How does a small protein hold on to a surface that is oily in some places and charged in others? The site on this target, an antibiotic biosynthesis monooxygenase from Cupriavidus sp. SK-4, mixes aromatic and aliphatic side chains with acids, bases and the exposed edge of a strand. A binder has to cover the greasy parts while finding partners for the polar groups it takes away from water.

The target's sequence is: MGVNAMPGSGTVIMTTDLRIKENEEQAAIGILDALAASSRAEQGCVSYCYYRAKGDKATYFLLEKWEDKAAFARHRESAHLRSGLDALAALWELPPAFKAWIEA

The starting design, a 93-residue minibinder, is: SNKAYRIKTFNIRLELEKNGKTEVKELVYTVPVEENVDEDDEDDLKELVDEVSEEGLIMFGYFYPPIADDLKGKKAKAKLSKDKKNLTLKVTV

Modelled complex:
């Protein structure tokens, strides 16, 4: 069948676009910093980083890369992800927008 | 790979019914779809919607941890809008 929601040879690459509520940007940065640090320490995390859009303090872009689907599944079940995303979800203005990618 | 893909974006709305109450969550999911999938073909469309719905539920648990356990192992009743851009998933626990 023709849907390839998690394409690639086992590596998981995912991006998320977030828009944060006005005046919540510093709280979101604190949460994202902690989440990124804890996620990078996980076995199987290749990279975990986020960026703010140039000229727009409310718009953020997350890039995660995991060695395989098992590493991503463990990440999804981790206490730091669950608590970090729960806290972050209270601060976003729009639904998160995500994409899956493959190595070029 | 030799497969050709196009990009399709869904606005996904989850309606979670629990204890007589409905909780609503939303996300936007952009997914690669093989170019040979015919969205006007009833069987192709159903398979596309089924696959997007299954992955969508996983990602609702990812982005909204308090409902993750409620969604685990569940199947949604899916309704796709006529323009094929808005997908509503209903789950009852």
């Amino acid at each position: 069948m023709g849907v390839n929601a998690m394409p690639g040879s086992g590596t998981v690459i995912m991006t998320t676009d977030l828009r944060i509520k006005e005046n919540e940007e510093q709280a979101a940065i604190g949460i994202l910093d902690a989440l990124a640090a804890s996620s990078r320490a996980e076995q199987g995390c290749v990279s975990y980083c986020y960026y703010r859009a140039k000229g727009d303090k409310a718009t953020y872009f997350l890039l995660e890369k995991w060695e395989d689907k098992a590493a991503f599944a463990r990440h999804r079940e981790s206490a730091h992800l669950r608590s970090g995303l729960d806290a972050l979800a209270a601060l976003w203005e729009l639904p998160p927008a995500f994409k899956a990618w493959i190595e070029a | 790979s030799n497969k050709a893909y196009r990009i399709k974006t869904f606005n996904i709305r989850l309606e979670l019914e629990k204890n007589g109450k409905t909780e609503v969550k939303e996300l936007v999911y952009t997914v690669p779809v093989e170019e040979n999938v015919d969205e006007d073909d009833e069987d192709d469309l159903k398979e596309l919607v089924d696959e997007v719905s299954e992955e969508g539920l996983i990602m609702f648990g990812y982005f909204y941890p308090p409902i993750a356990d409620d969604l685990k192992g569940k199947k949604a009743k899916a309704k796709l809008s006529k323009d094929k851009k808005n997908l509503t998933l209903k789950v009852t626990v």

All structures and effects on binding described here come from a structure prediction model, and none from the laboratory.

At the outset, the binder's second strand pairs with the target's backbone at P96 and F98, while its first two helices lie against the target's strands and helices. Each step makes one replacement in the working design, the best so far, and is compared with it.

What does V28I, which adds one carbon to a side chain in the binder's second strand, do? Predicted binding is essentially unchanged, and valine stays. Both residues form backbone hydrogen bonds with target P96 and F98 and rest against A97. Both are also branched residues well suited to strands, and the extra carbon finds no new partner.

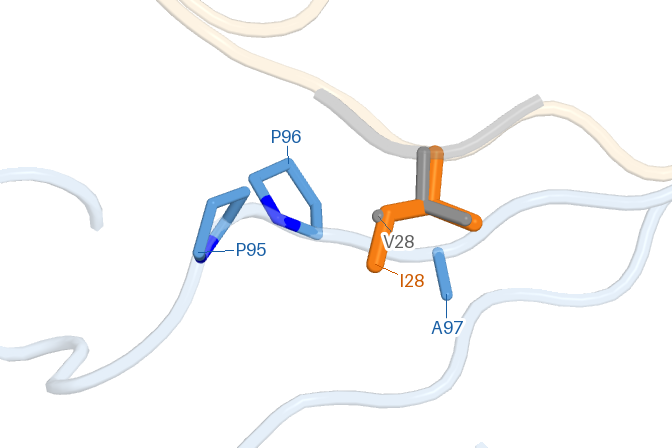
V28I beside target P95, P96 and A97, with the old side chain in gray, the new one in orange and the target's residues in blue. Only one of the repeated predictions is pictured each time, with dashes for its possible hydrogen bonds; only those that persist from model to model count as bonds in the text.

What happens when E55S puts a small, neutral residue in the first helix? The result is a large predicted loss, so glutamate remains. It has no stable contact with the target, and serine only grazes target M6. Elsewhere, binder L27 moves from target F98 to P96, and binder T30 adds a backbone hydrogen bond with target A100. These changes do not readily explain so large an effect.

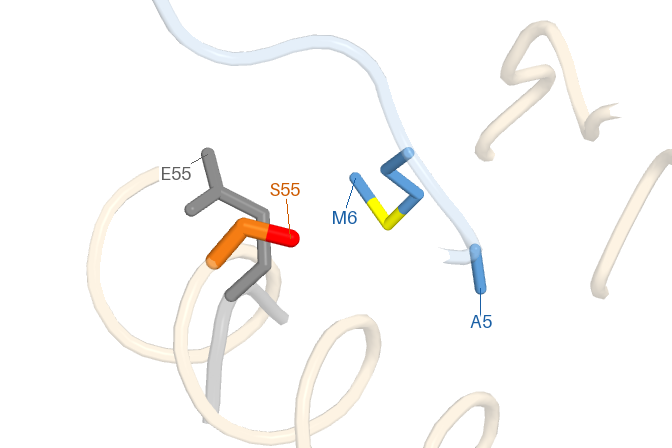
E55S with target A5 and M6.

And if E51Q turns an acid of the same helix into an amide? This design is predicted to bind more tightly and becomes the working design. Glutamate only brushes target V3, and glutamine only brushes M1 and G2. However, binder L27 now also reaches target P96, while binder P32 and E55 meet target M1 and G2, respectively. The benefit may be indirect, with one less charge letting the target's N-terminus settle differently.

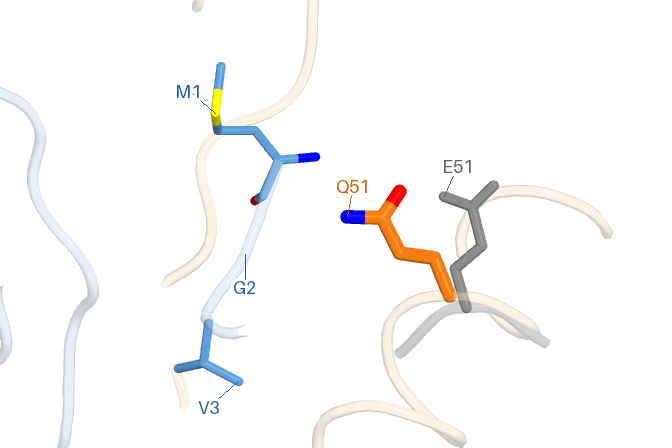
E51Q near target M1, G2 and V3.

How does leucine compare with tyrosine in Y62L, further along the helix? It is far inferior by the score and is discarded. Tyrosine lies against target M14, F72, R76 and L81 and hydrogen bonds to target E64. Leucine retains only R76 from that set, adding L85 and a hydrogen bond from its backbone to R82 as the binder shifts position. The site seems to need the ring's reach and perhaps its hydroxyl.

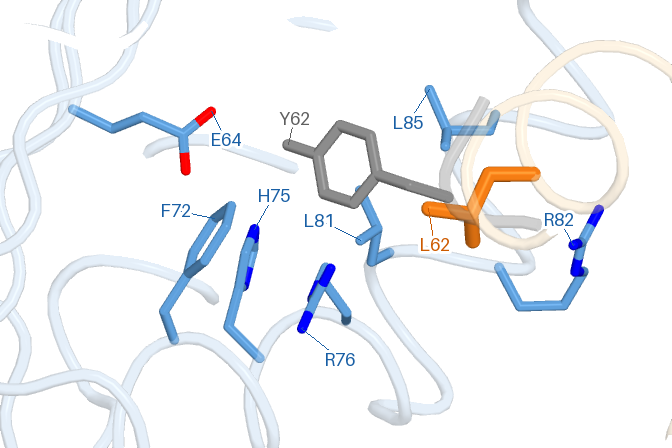
Y62L among target E64, F72, H75, R76, L81, R82 and L85.

What follows from L27A, which shortens a side chain in the second strand? The design is predicted to bind much more weakly, and leucine is kept. Leucine spans target P96 and F98, whereas alanine touches only F98. A lone methyl group probably leaves too much of this nonpolar patch uncovered.

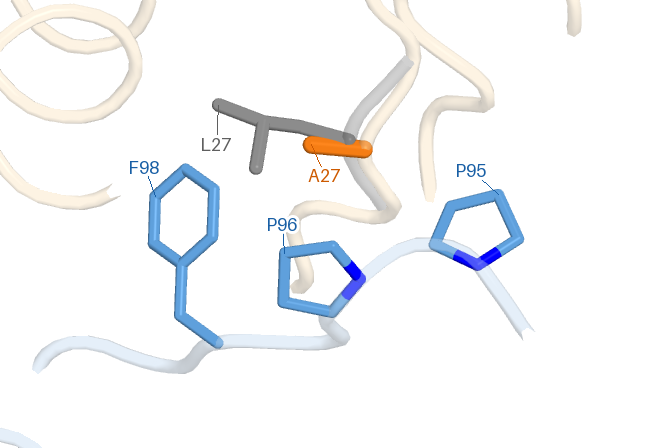
L27A opposite target P95, P96 and F98.

Does it matter which hydrophobic residue sits in the first helix, as M59I asks? It does, with a large predicted loss that leaves methionine in place. Methionine fits among target V3, M14, F72 and F98, but with isoleucine the model cannot dock the binder with confidence. A flexible, unbranched chain may thread between these residues where one branched near the backbone cannot.

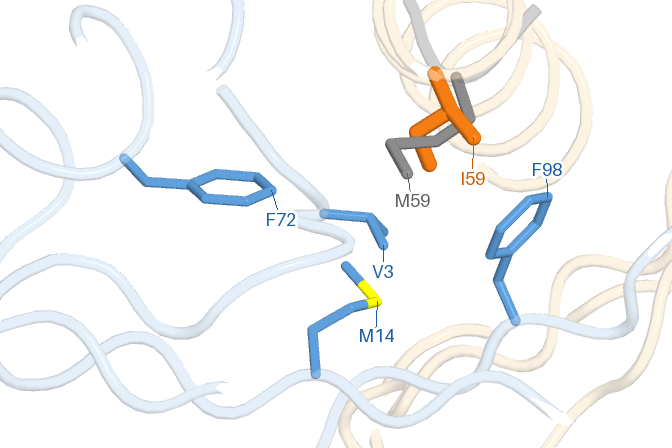
M59I with target V3, M14, F72 and F98.

What about Y64R, in the binder loop just after that helix? The design is far inferior by the score and is set aside. Tyrosine rests on target A89 and W92, while the arginine variant has no reliable placement. Those partners are nonpolar, so a flat ring plausibly suits them better than a flexible, charged chain.

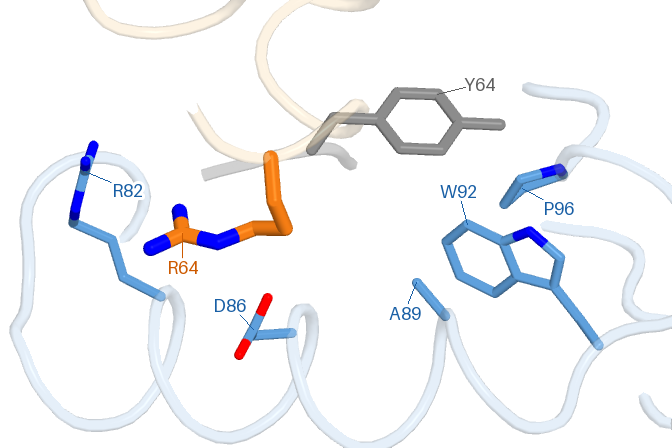
Y64R near target R82, D86, A89, W92 and P96.

What happens when Y62G removes a side chain altogether? A large predicted loss follows, and tyrosine stays. Glycine has nothing to offer target M14, F72, R76 and L81 and no hydroxyl for target E64, and the modelled complex becomes uncertain. Together with the leucine result, this suggests that the position needs a large side chain of the right shape.

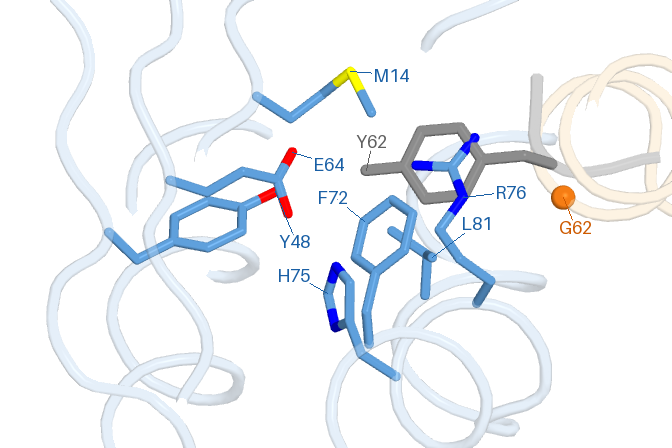
Y62G with target M14, Y48, E64, F72, H75, R76 and L81.

How does the binder respond to a charge reversal, E55R? It is predicted to bind more weakly, so the replacement is dropped. Glutamate now touches target G2, whereas arginine touches A5. Binder E47 and Q51 gain contacts at the target's N-terminus, but binder L27, P32 and M59 lose theirs with target P96, M1 and V3, respectively. Since serine also loses, the acid may matter, although no salt bridge accounts for it.

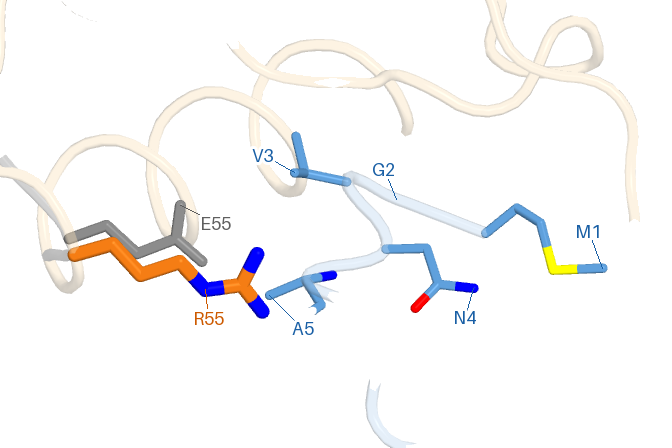
E55R beside the target's N-terminal residues M1 through A5.

What does I58E, an acid in place of a hydrocarbon in the first helix, bring? It brings a predicted loss, and isoleucine remains. Isoleucine lies against target N4 and R76. Glutamate might be expected to pair with that arginine, yet it contacts only target G2, and binder P32 and E55 lose their contacts with the N-terminus. Covering R76 appears more useful here than offering it an opposite charge.

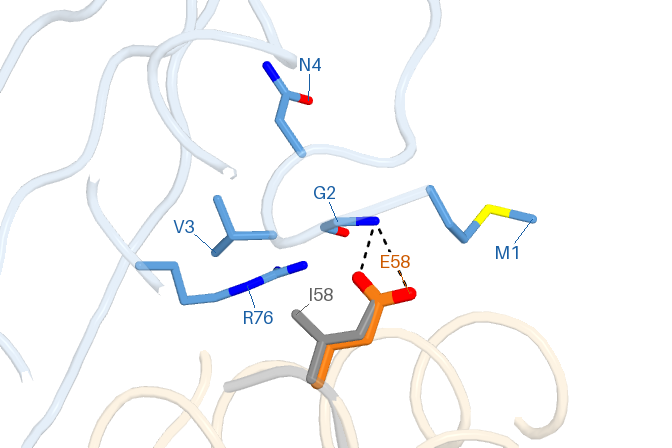
I58E with target M1 through N4 and R76.

Now consider the opposite kind of exchange, E26F in the second strand: what changes? The design is inferior by the score, and glutamate is retained. Both side chains touch target P95 and nothing else. Aromatic rings often stack well on proline, but this one adds no partner, and the contacts leave the decline unexplained.

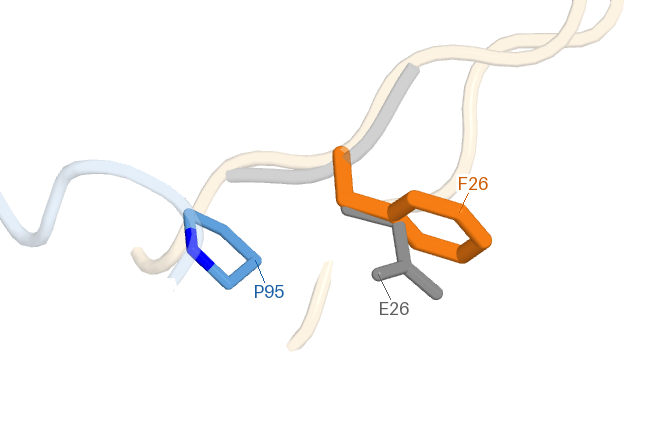
E26F next to target P95.

How does an aromatic ring fare in the first helix, with I58Y? It gives a predicted gain and joins Q51 in the working design. Where isoleucine touches target N4 and R76, tyrosine lies against F72 and R76, and its backbone hydrogen bonds to R76. Binder P32 and E55 lose their N-terminal contacts, as they do with I58E, so those seem dispensable. The broad ring probably covers this part of the target's helix better than either isoleucine or glutamate.

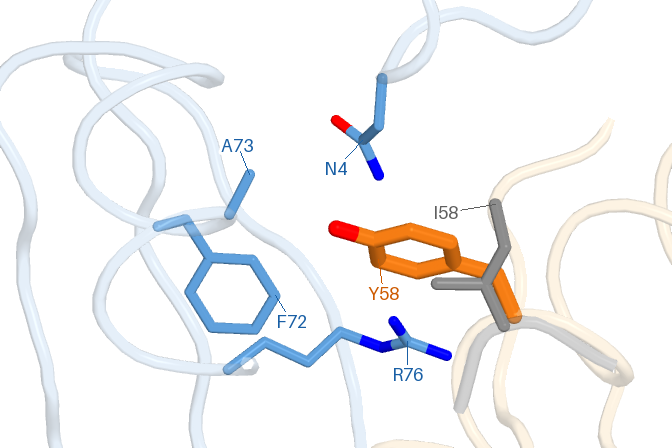
I58Y with target N4, F72, A73 and R76.

What does F63V do at the end of the first helix? The binder is predicted to bind far more weakly, so phenylalanine stays. The ring sits among target T16, W92, P96 and F98, and valine keeps the last three but misses T16. A few contacts appear elsewhere, while binder E26, Y58 and Y64 each lose one. The shorter side chain probably underfills the pocket and lets the interface readjust.

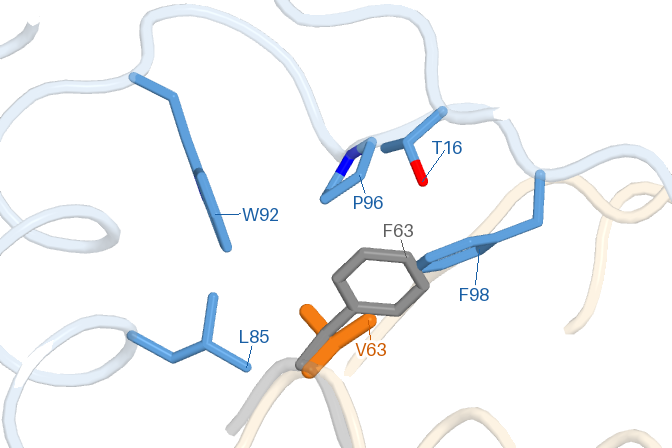
F63V among target T16, L85, W92, P96 and F98.

And what if Y58K puts a long, basic side chain in the first helix? The predicted loss is large, and tyrosine is kept. Its contacts with target F72 and R76, including the hydrogen bond, dwindle to a faint touch of R76, although binder Y62 picks up target L85. Lysine lacks a broad face and brings positive charge near an arginine. With both charges losing here, an uncharged, bulky residue looks the better match.

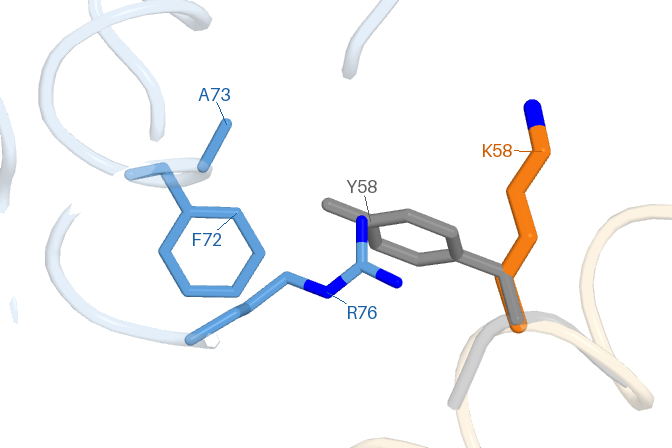
Y58K facing target F72, A73 and R76.

What comes of P66R, in the binder's second helix? There is no real difference by the score, and proline remains. Proline rests against target D86, and arginine keeps that contact and adds a salt bridge, while binder Y64 loses target A89. The new ion pair may be offset by that loss, or it may be worth little in competition with water.

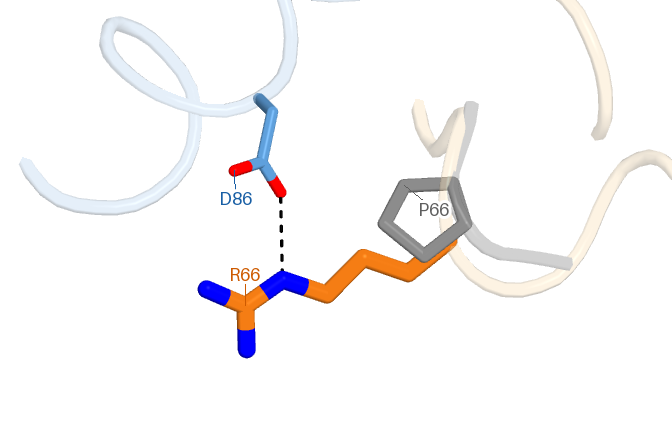
P66R beside target D86.

How does a small polar residue fare with F63S? It is far inferior by the score and is not adopted. In place of the ring's contacts with target T16, W92, P96 and F98, the model finds no trustworthy arrangement of the two proteins. Serine would presumably leave a cavity and put a hydroxyl in largely nonpolar surroundings.

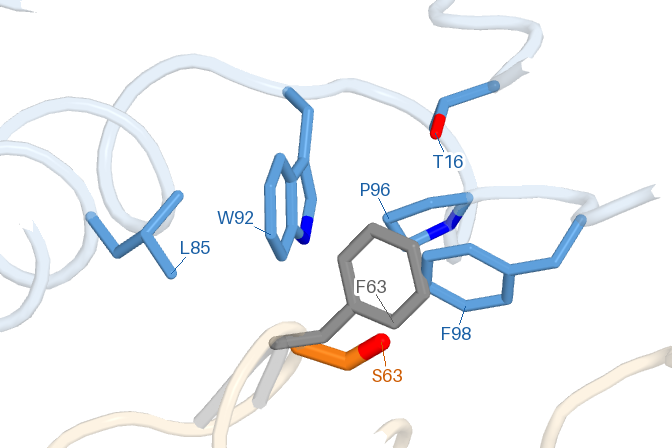
F63S with target T16, L85, W92, P96 and F98.

What about F63L, which puts a sizeable aliphatic group in the same place? It too gives a large predicted loss, and phenylalanine stays. Here again no dependable complex emerges to compare with the ring's fit against target T16, W92, P96 and F98. Valine, serine and leucine all lose heavily, which suggests that this pocket calls for aromatic size and flatness as well as hydrophobicity.

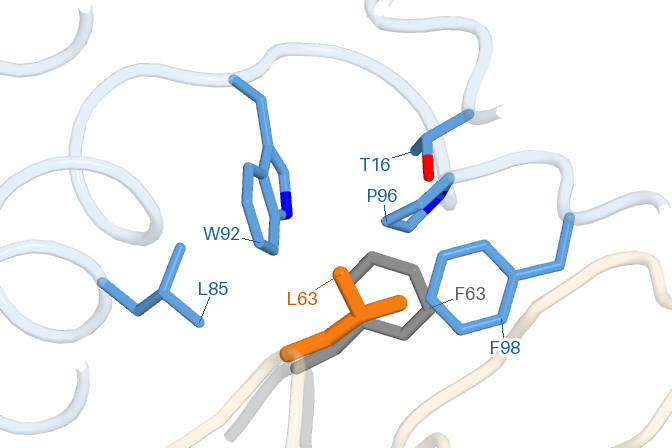
F63L surrounded by target T16, L85, W92, P96 and F98.

What is the effect of I7E, over in the binder's first strand? The design is predicted to bind more tightly, and E7 joins Q51 and Y58 in the working design. Isoleucine makes no lasting contact with the target, whereas glutamate lies against target K99 and forms a salt bridge with it. The gain likely comes from adding a charge pair without giving up any existing contact.

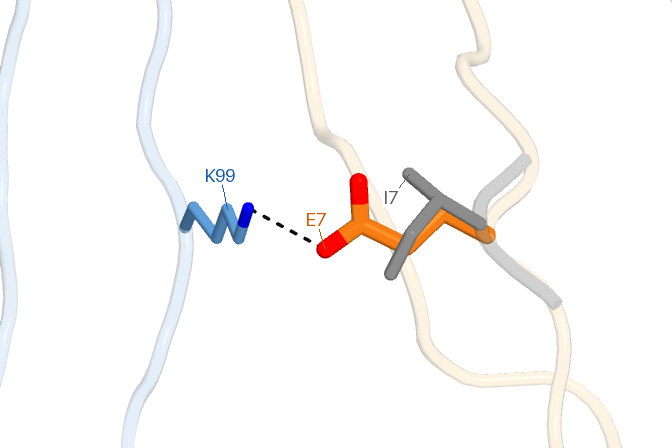
I7E with target K99.

Does E54D, which shortens an acid in the first helix by one carbon, make a difference? Predicted binding stays about level, so glutamate is retained. It only skims target A5, and aspartate has no consistent partner, though binder Y58 gains contacts with target M1 and G2. This position seems peripheral enough to accept either acid.

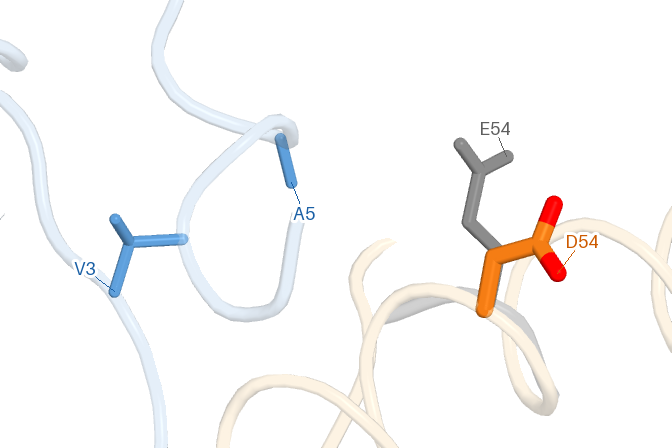
E54D near target V3 and A5.

The best design overall therefore carries I7E, E51Q and I58Y. It is far superior to the starting design by the score, and its interface is modelled with confidence.

Its sequence is: SNKAYREKTFNIRLELEKNGKTEVKELVYTVPVEENVDEDDEDDLKELVDQVSEEGLYMFGYFYPPIADDLKGKKAKAKLSKDKKNLTLKVTV

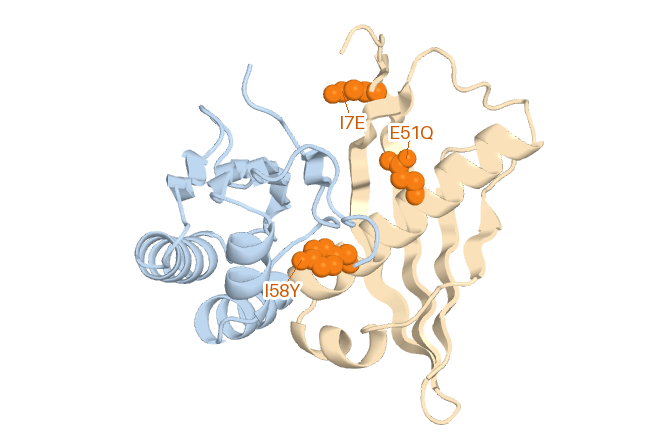
The whole final complex, with the target in pale blue, the binder in pale orange and the side chains that differ from the start as orange spheres.

So what does this target want from a binder? The predictions favor a core of large, closely fitted side chains. Binder F63 fills the pocket at target T16, W92, P96 and F98, and binder Y62 lies among target M14, F72, R76 and L81 while hydrogen bonding to target E64. Around them, the binder does best with flexible methionine at 59, tyrosine at 58 over target F72 and R76, and tyrosine at 64 against target A89 and W92. Alongside, binder V28 and T30 pair with the target's backbone, and L27 covers target P96 and F98.

At the rim, the predictions favor an acid at binder position 7 facing target K99, neutral glutamine at 51, and, for less evident reasons, glutamate at 26 and 55. The salt bridge from binder D69 to target R82 is present in both the starting and final designs but goes untested, and positions 28, 54 and 66 tolerate the replacements tried. The changes to avoid are shrinking the side chains at 27, 62 or 63, branching the one at 59, and putting a charge at 58 or arginine at 64.